Antibody variants against antibiotic biosynthesis monooxygenase

The target is an antibiotic biosynthesis monooxygenase. The site spans a helical region, rich in charged side chains, and a neighbouring strand with its flanking loops.

Target sequence: MILEIATFDIKEQSQTAFIDAFQEAKLVVSKSKGFIGLEFQHCIEIPTKFVVLIQWETLEDHTIGFRESPLFTQWRAILSPHFQNPPIAEHFEIIDSL

Starting antibody Fv: VH: QVQLVQSGAEVKKPGASVKVSCKAFGYTSTGDSMHWVRQAPGQGLEWVGWIILDYGFTRYAQKFQGRVTMTRDTSISTAYMELSRLRSDDTAVYYCARVYYIDQFYFDSWGQGTMVTVSS VL: DIQMTQSPSSVSASVGDRVTIACQASQYIDDLLNWYQQRPGKAPQLLIYAASHLHSGVPSRFSGSGSGTDFTLTINSLQPEDFATYYCQQALIGPLTFGGGTKLEIK

Modelled complex:
Amino acid sequence: MILEIATFDIKEQSQTAFIDAFQEAKLVVSKSKGFIGLEFQHCIEIPTKFVVLIQWETLEDHTIGFRESPLFTQWRAILSPHFQNPPIAEHFEIIDSL
Amino acid sequence: QVQLVQSGAEVKKPGASVKVSCKAFGYTSTGDSMHWVRQAPGQGLEWVGWIILDYGFTRYAQKFQGRVTMTRDTSISTAYMELSRLRSDDTAVYYCARVYYIDQFYFDSWGQGTMVTVSS
Amino acid sequence: DIQMTQSPSSVSASVGDRVTIACQASQYIDDLLNWYQQRPGKAPQLLIYAASHLHSGVPSRFSGSGSGTDFTLTINSLQPEDFATYYCQQALIGPLTFGGGTKLEIK
């Protein structure tokens, strides 16, 4: 199980539109093999910053399966009009939990 | 801030294999991928494939499938590309190039290139 | 595979000129288009990523624009160090593919 954290930098005037667009985009990514779930979060301190946390069964499910599929193209088409800067996605393994 | 240093030039005969190394300096390796791109003399750039360094996962361009193997040794921060059954049209400079954010696929660091000459 | 077509294949220009290079993708690639500069005998260097974002340390005389299938690299007020070959590269899906290059020569 791998956690993806994708950070979005959104155009100042696009915040509401991005939140609305994400309602469609989350359904797109949820169809990808190995998708487990997600959380969509808005930074309190920086109104243009959003984060999505996506759980994947394996790293390859995101980096190859989703990333190289028509679903990724759809995901980009829905969300990219709202980007100020390109998003950054990083992957994490669980080290510890309580 | 990453510097990539490749092994020296090689001259090979048709049918032989070549293994090119790419050592990273100043690099922290979590999630990085190393790509290989070649350039025949006077020609453009051609993507060969990539490896995710920490996990060893690979993907190759269809043209090279079955002839190329990409590996790494993370203990010495080194990636390798081996190309087998060499042909004269494999004569090229072979570059390694790093991608930090795999969702973006831009090559922010390049090795100096390794000339591989395949001649009878 | 996504084919990338650059034009022109070469251009002659003088120091101080403005040059525009076009890149066209055979299918939609969003804004996932990168530009590289390659000087003779050197490895390529990243100039622009995501169609319009300058890589760290790239002079502001370089700019990129476009989305979808049609992209442009613009160099304002050419300098002697800008005479090189320029490549676009699509970053949407593998295999990653490059344009055929545009050689910028001194007039």

All structures and binding outcomes here are computed, and none comes from an experiment. Antibody residues are marked VH or VL and numbered sequentially along each chain, while unmarked residues belong to the target. Each variant is built on the best design so far, called the baseline, and compared with it.

VH R59, in CDR-H2, forms a salt bridge with E68 in the target's helical region. What does VH R59Q do?

Prediction: The variant scores level with the baseline and is not kept. Glutamine finds no lasting contact, and VL H53 stops packing against N85. The salt bridge seems to contribute little.

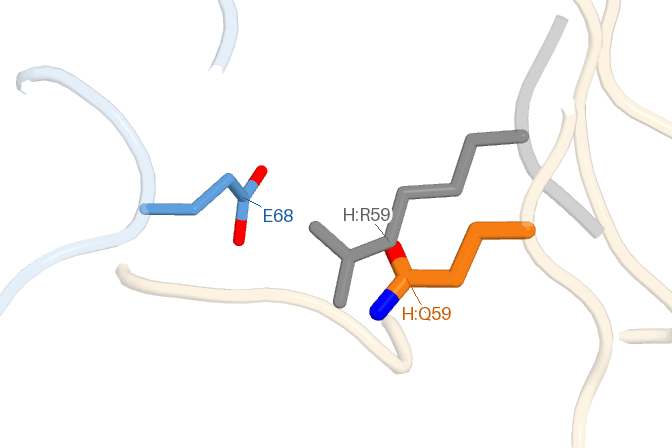
VH R59Q beside E68, with the old side chain gray, the new one orange and the target's residues blue. Each close-up shows one of several predicted models, with close polar atoms joined by dashes; a bond that most other predictions lack is treated as absent in the text.

VL G94, in CDR-L3, has no consistent contact with the target. How does VL G94T fare?

Prediction: Predicted affinity increases greatly, and this becomes the baseline. Threonine hydrogen-bonds to E68 and rests against it, while VH D103 gains packing with R67. A small hydroxyl-bearing side chain probably fills unused space and gives the carboxylate a partner.

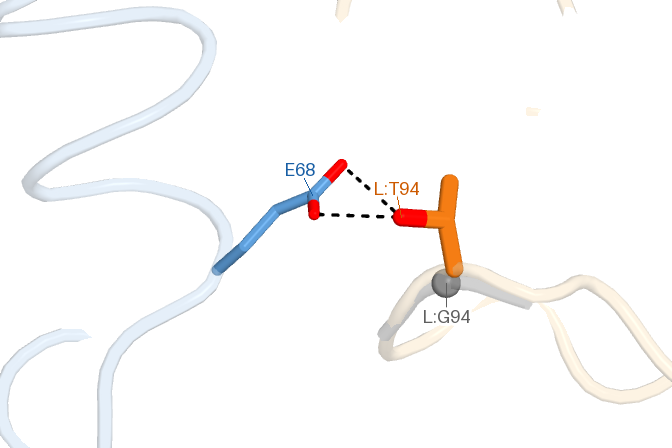
VL G94T with target residue E68.

VL D30, in CDR-L1, lies against R76, forms a salt bridge with it and hydrogen-bonds to S80. What follows from VL D30E?

Prediction: It scores far below the baseline and is dropped. Glutamate keeps the R76 contacts but bonds to the backbone of A77 instead of S80. Although VH W50 gains contact with I64, VL Y28 loses T73 and VL L32 loses F72. The charge is unchanged, so the extra length probably unsettles the loop's fit.

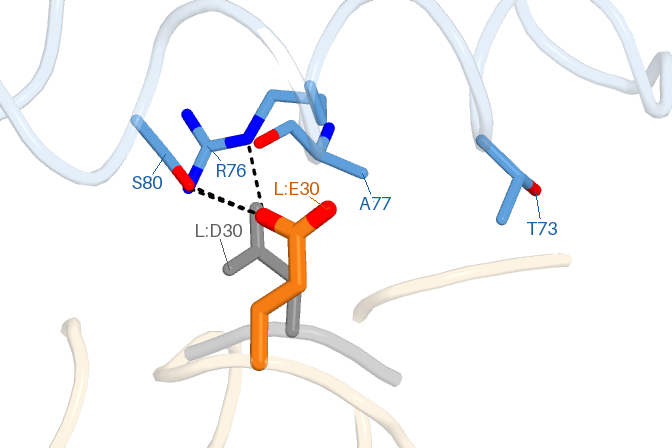
VL D30E among T73, R76, A77 and S80.

VH F105, in CDR-H3, rests against R67, and VL I93, in CDR-L3, against E68. What is the effect of VH F105R + VL I93K?

Prediction: Predicted affinity is about the same, so neither mutation is kept. The arginine packs against R67 and E68, forms a salt bridge with E68 and bonds to the T63 backbone, while the lysine still touches E68. Repulsion from nearby R67 may cancel the gains, though the mutations cannot be judged separately.

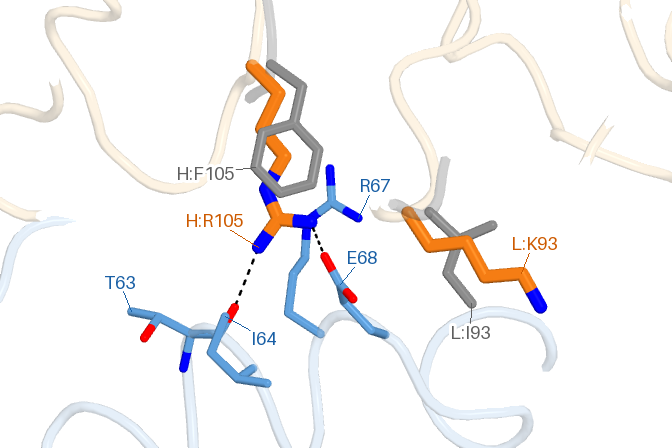
VH F105R + VL I93K with T63, I64, R67 and E68.

VL D31, in CDR-L1, forms a salt bridge with R76. VL L92, in CDR-L3, touches F72 and bonds to R67 through its backbone. Where does VL D31E + VL L92D land?

Prediction: The pair comes out far behind in the prediction and is discarded. VL E31 only grazes R76. VL D92 keeps the backbone bond and adds a salt bridge to R67, but gives up F72. Packing at T73 and H91 also disappears. The new charge pair apparently cannot repay these losses, and either mutation could be responsible.

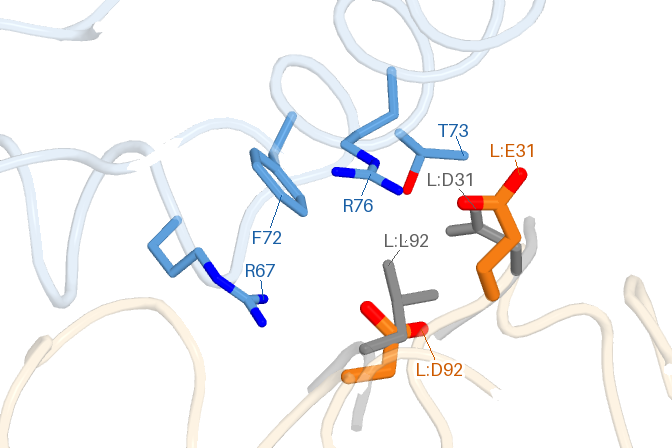
VL D31E + VL L92D with R67, F72, T73 and R76.

VL L32, in CDR-L1, sits against F72 and R76, and the backbone of VL A91, in CDR-L3, hydrogen-bonds to R67. What happens with VL L32Y + VL A91D?

Prediction: This variant is expected to be a far weaker binder, and the baseline stands. The antibody cannot be placed reliably on the target, so no contacts explain the result. Crowding by the ring or burial of the new charge are only possibilities.

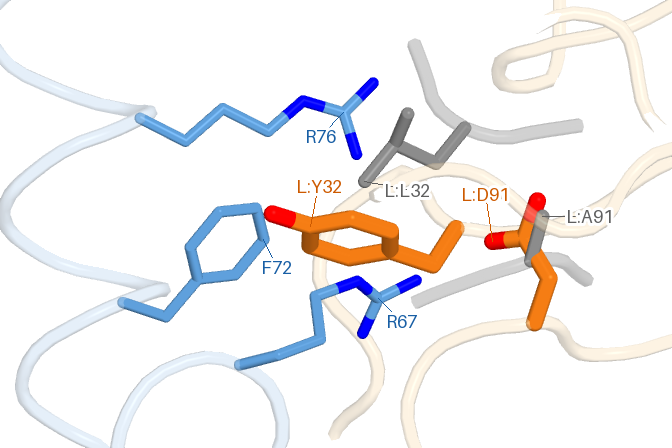
VL L32Y + VL A91D with R67, F72 and R76.

VH Y55, in CDR-H2, leans on L59 in the helical region. How does VH Y55N compare?

Prediction: It scores about even, leaving the baseline in place. Asparagine hydrogen-bonds to E60 instead of touching L59, and VH I102 loses contact with H91. The polar contact may roughly offset the lost packing.

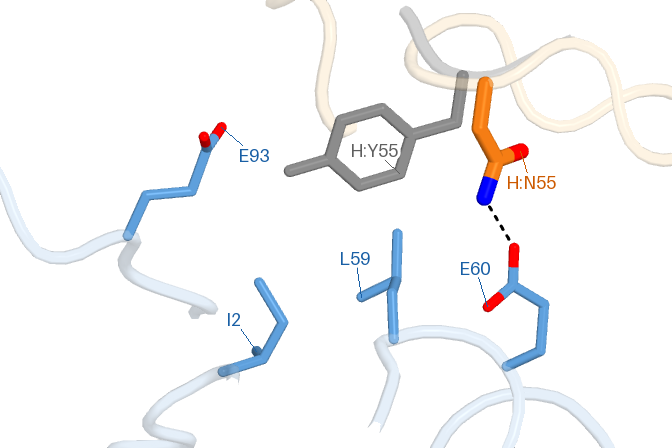
VH Y55N near L59, E60 and E93.

The ring of VH F105 lies against R67. What comes of adding a hydroxyl with VH F105Y?

Prediction: The mutation is expected to help, and it joins the baseline. Tyrosine stays against R67 while also touching and hydrogen-bonding to E68. VH D103 gains contact with H62 as VH I102 loses H91. The likely advantage is reaching E68 without putting a positive charge beside R67, as arginine does.

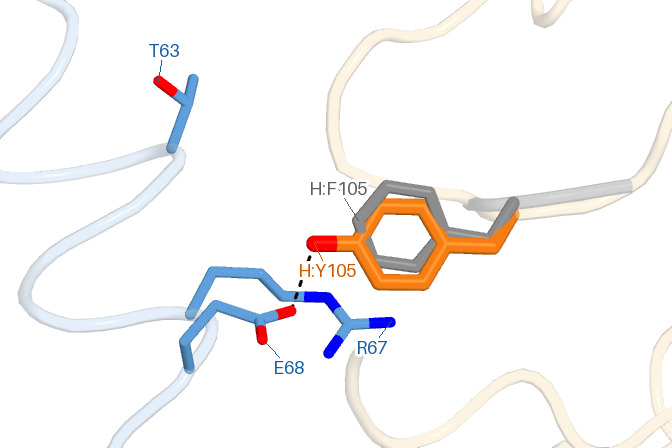
VH F105Y with T63, R67 and E68.

In this baseline, VH Y55 touches L59 and also hydrogen-bonds to E93. What does VH Y55N do here?

Prediction: Again predicted affinity hardly moves, and the mutation is not kept. Asparagine exchanges those contacts for a hydrogen bond to E60, suggesting that the tyrosine is replaceable.

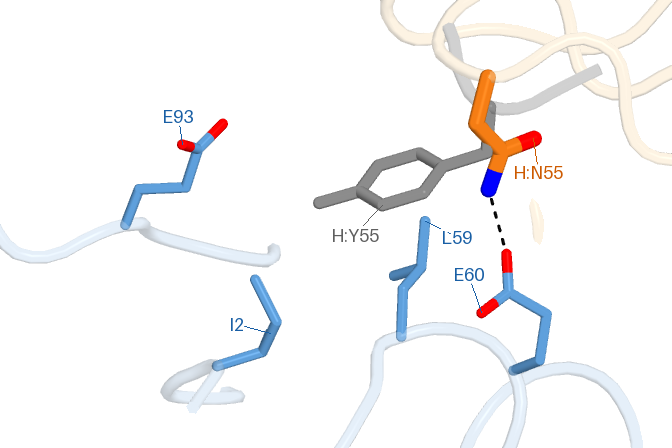
VH Y55N, again with L59, E60 and E93.

VH Y101, in CDR-H3, covers I88 and E90 on the strand. VL H53, in CDR-L2, packs against loop residues N85 and P86 and hydrogen-bonds to N85. How does VH Y101I + VL H53A fare?

Prediction: Predicted affinity decreases, so the pair is dropped. Isoleucine retains only I88, and alanine only P86. The smaller side chains probably fall short of E90 and N85, but the cost cannot be assigned to either alone.

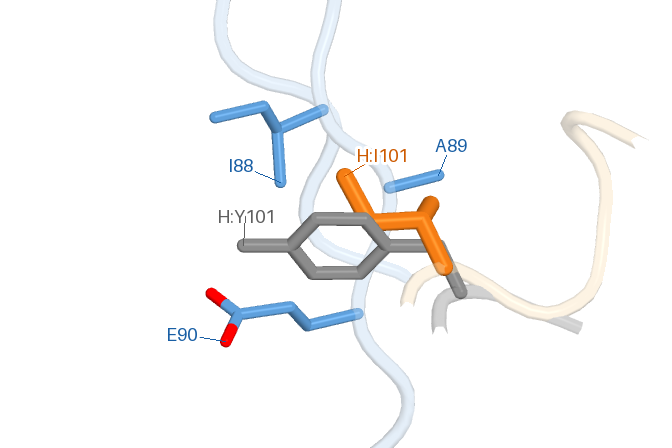
VH Y101I with I88, A89 and E90.

VH D54, in CDR-H2, makes no stable contact, while VH Y55 touches L59 and bonds to E93. What is the result of VH D54H + VH Y55G?

Prediction: The variant comes out ahead in the prediction and becomes the baseline. Histidine takes over the L59 packing and the E93 hydrogen bond, glycine has no regular partner, and VH D103 loses H62. Removing a negative charge near E93 may help, as may a more flexible loop, but the contributions are not separated.

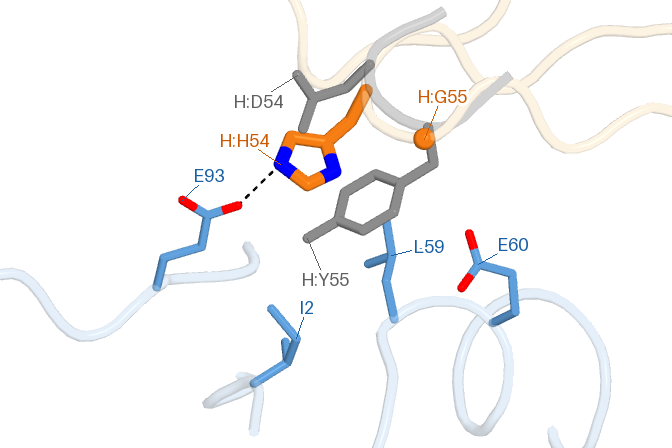
VH D54H + VH Y55G near L59, E60 and E93.

VH Y105 lies against R67 and E68 and hydrogen-bonds to the latter. What does VH Y105M change?

Prediction: The mutation is expected to hurt, so tyrosine stays. Methionine touches only R67. Among other shifts, VH I102 gains a backbone bond to R67, VH H54 loses its bond to E93, and VH D103 sits near the like-charged E4. The result supports a role for the tyrosine hydroxyl at E68.

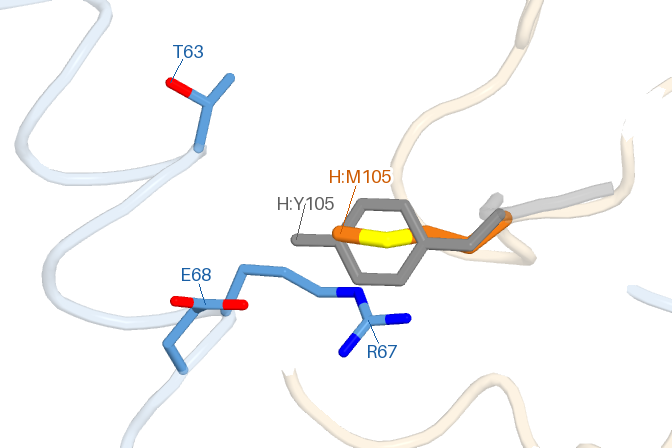
VH Y105M with T63, R67 and E68.

VH H54 rests on L59 and hydrogen-bonds to E93. How does VH H54N compare?

Prediction: The two score about the same, and histidine is retained. Asparagine keeps the L59 contact without bonding to E93, so that bond seems dispensable.

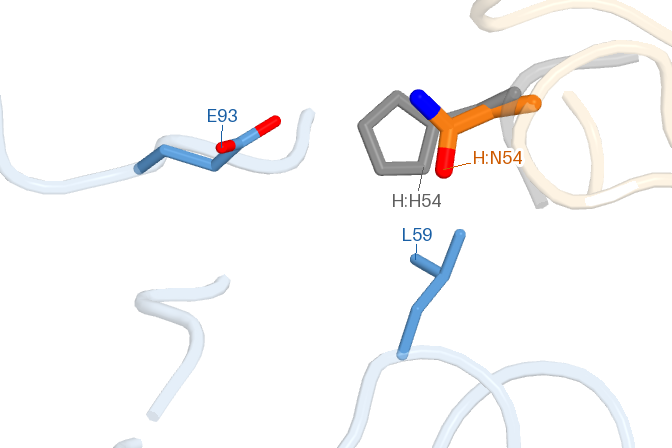
VH H54N with L59 and E93.

VL A50, in CDR-L2, touches P86. What happens with the larger side chain of VL A50Y?

Prediction: It is expected to make little difference and is not carried forward. Tyrosine also touches P86, and VL D30 adds packing against R76. The ring finds no new partner, which may explain why it adds so little.

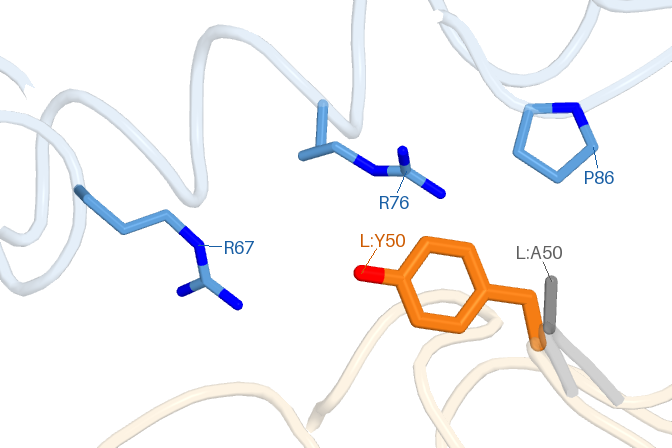
VL A50Y with R67, R76 and P86.

VH F57, in CDR-H2, lies across helical residues E60 and I64. What is the effect of VH F57M?

Prediction: Predicted affinity holds roughly steady, and the baseline is unchanged. Methionine covers the same residues, suggesting that nonpolar bulk suffices here. The salt bridge from VH R59 to E68 disappears, again at little apparent cost.

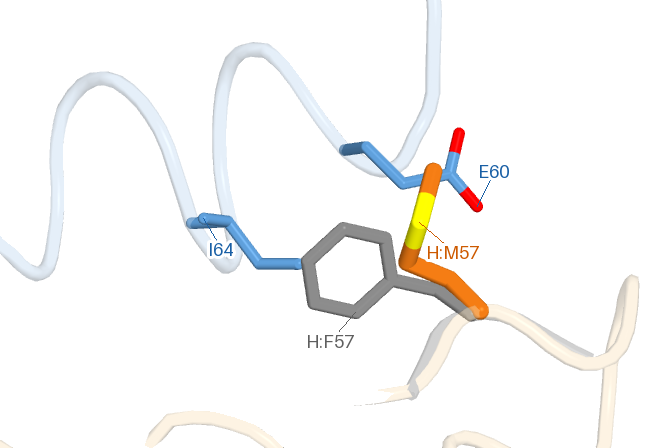
VH F57M with E60 and I64.

The best design overall carries VH D54H + VH Y55G + VH F105Y + VL G94T. It is expected to be a far stronger binder than the start, and its interface is modelled with confidence.

Final sequence: VH: QVQLVQSGAEVKKPGASVKVSCKAFGYTSTGDSMHWVRQAPGQGLEWVGWIILHGGFTRYAQKFQGRVTMTRDTSISTAYMELSRLRSDDTAVYYCARVYYIDQYYFDSWGQGTMVTVSS VL: DIQMTQSPSSVSASVGDRVTIACQASQYIDDLLNWYQQRPGKAPQLLIYAASHLHSGVPSRFSGSGSGTDFTLTINSLQPEDFATYYCQQALITPLTFGGGTKLEIK

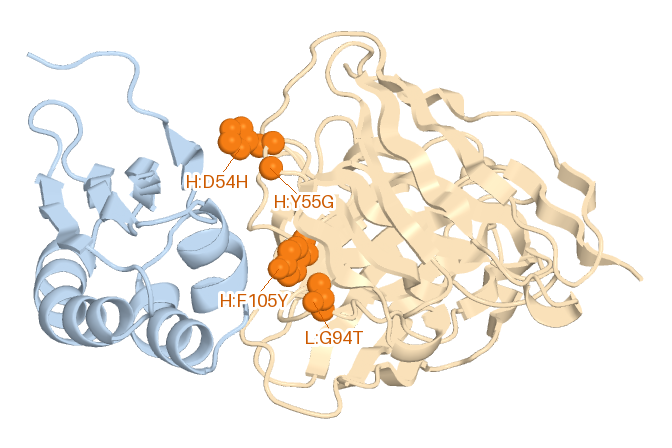
The whole final complex, with the target pale blue, the antibody pale orange and side chains that differ from the start as orange spheres.

The predictions favor a binder centred on R67 and E68. E68 is best served by neutral hydroxyl groups, from a small threonine at VL 94 and a tyrosine at VH 105 that also covers R67. The backbones of VH D103, VL A91 and VL L92 hydrogen-bond to R67. Around R76 and F72, the favored arrangement is short aspartates at VL 30 and VL 31 with leucines at VL 32 and VL 92, although only VL 30 is tested alone.

Toward the edges, the predictions favor keeping the rings of VH Y101 and VL H53 against the strand and loop, and placing histidine or asparagine at VH 54 against L59, with glycine at VH 55. VH 57, VH 59 and VL 50 tolerate the substitutions tried. The changes to avoid are lengthening the acid at VL 30, putting methionine at VH 105, shrinking VH 101 and VL 53 together, and combining a larger CDR-L1 side chain with a new acid in CDR-L3. On this charged surface, an added salt bridge does not by itself promise higher predicted affinity, and side-chain length and fit appear to matter as much as charge.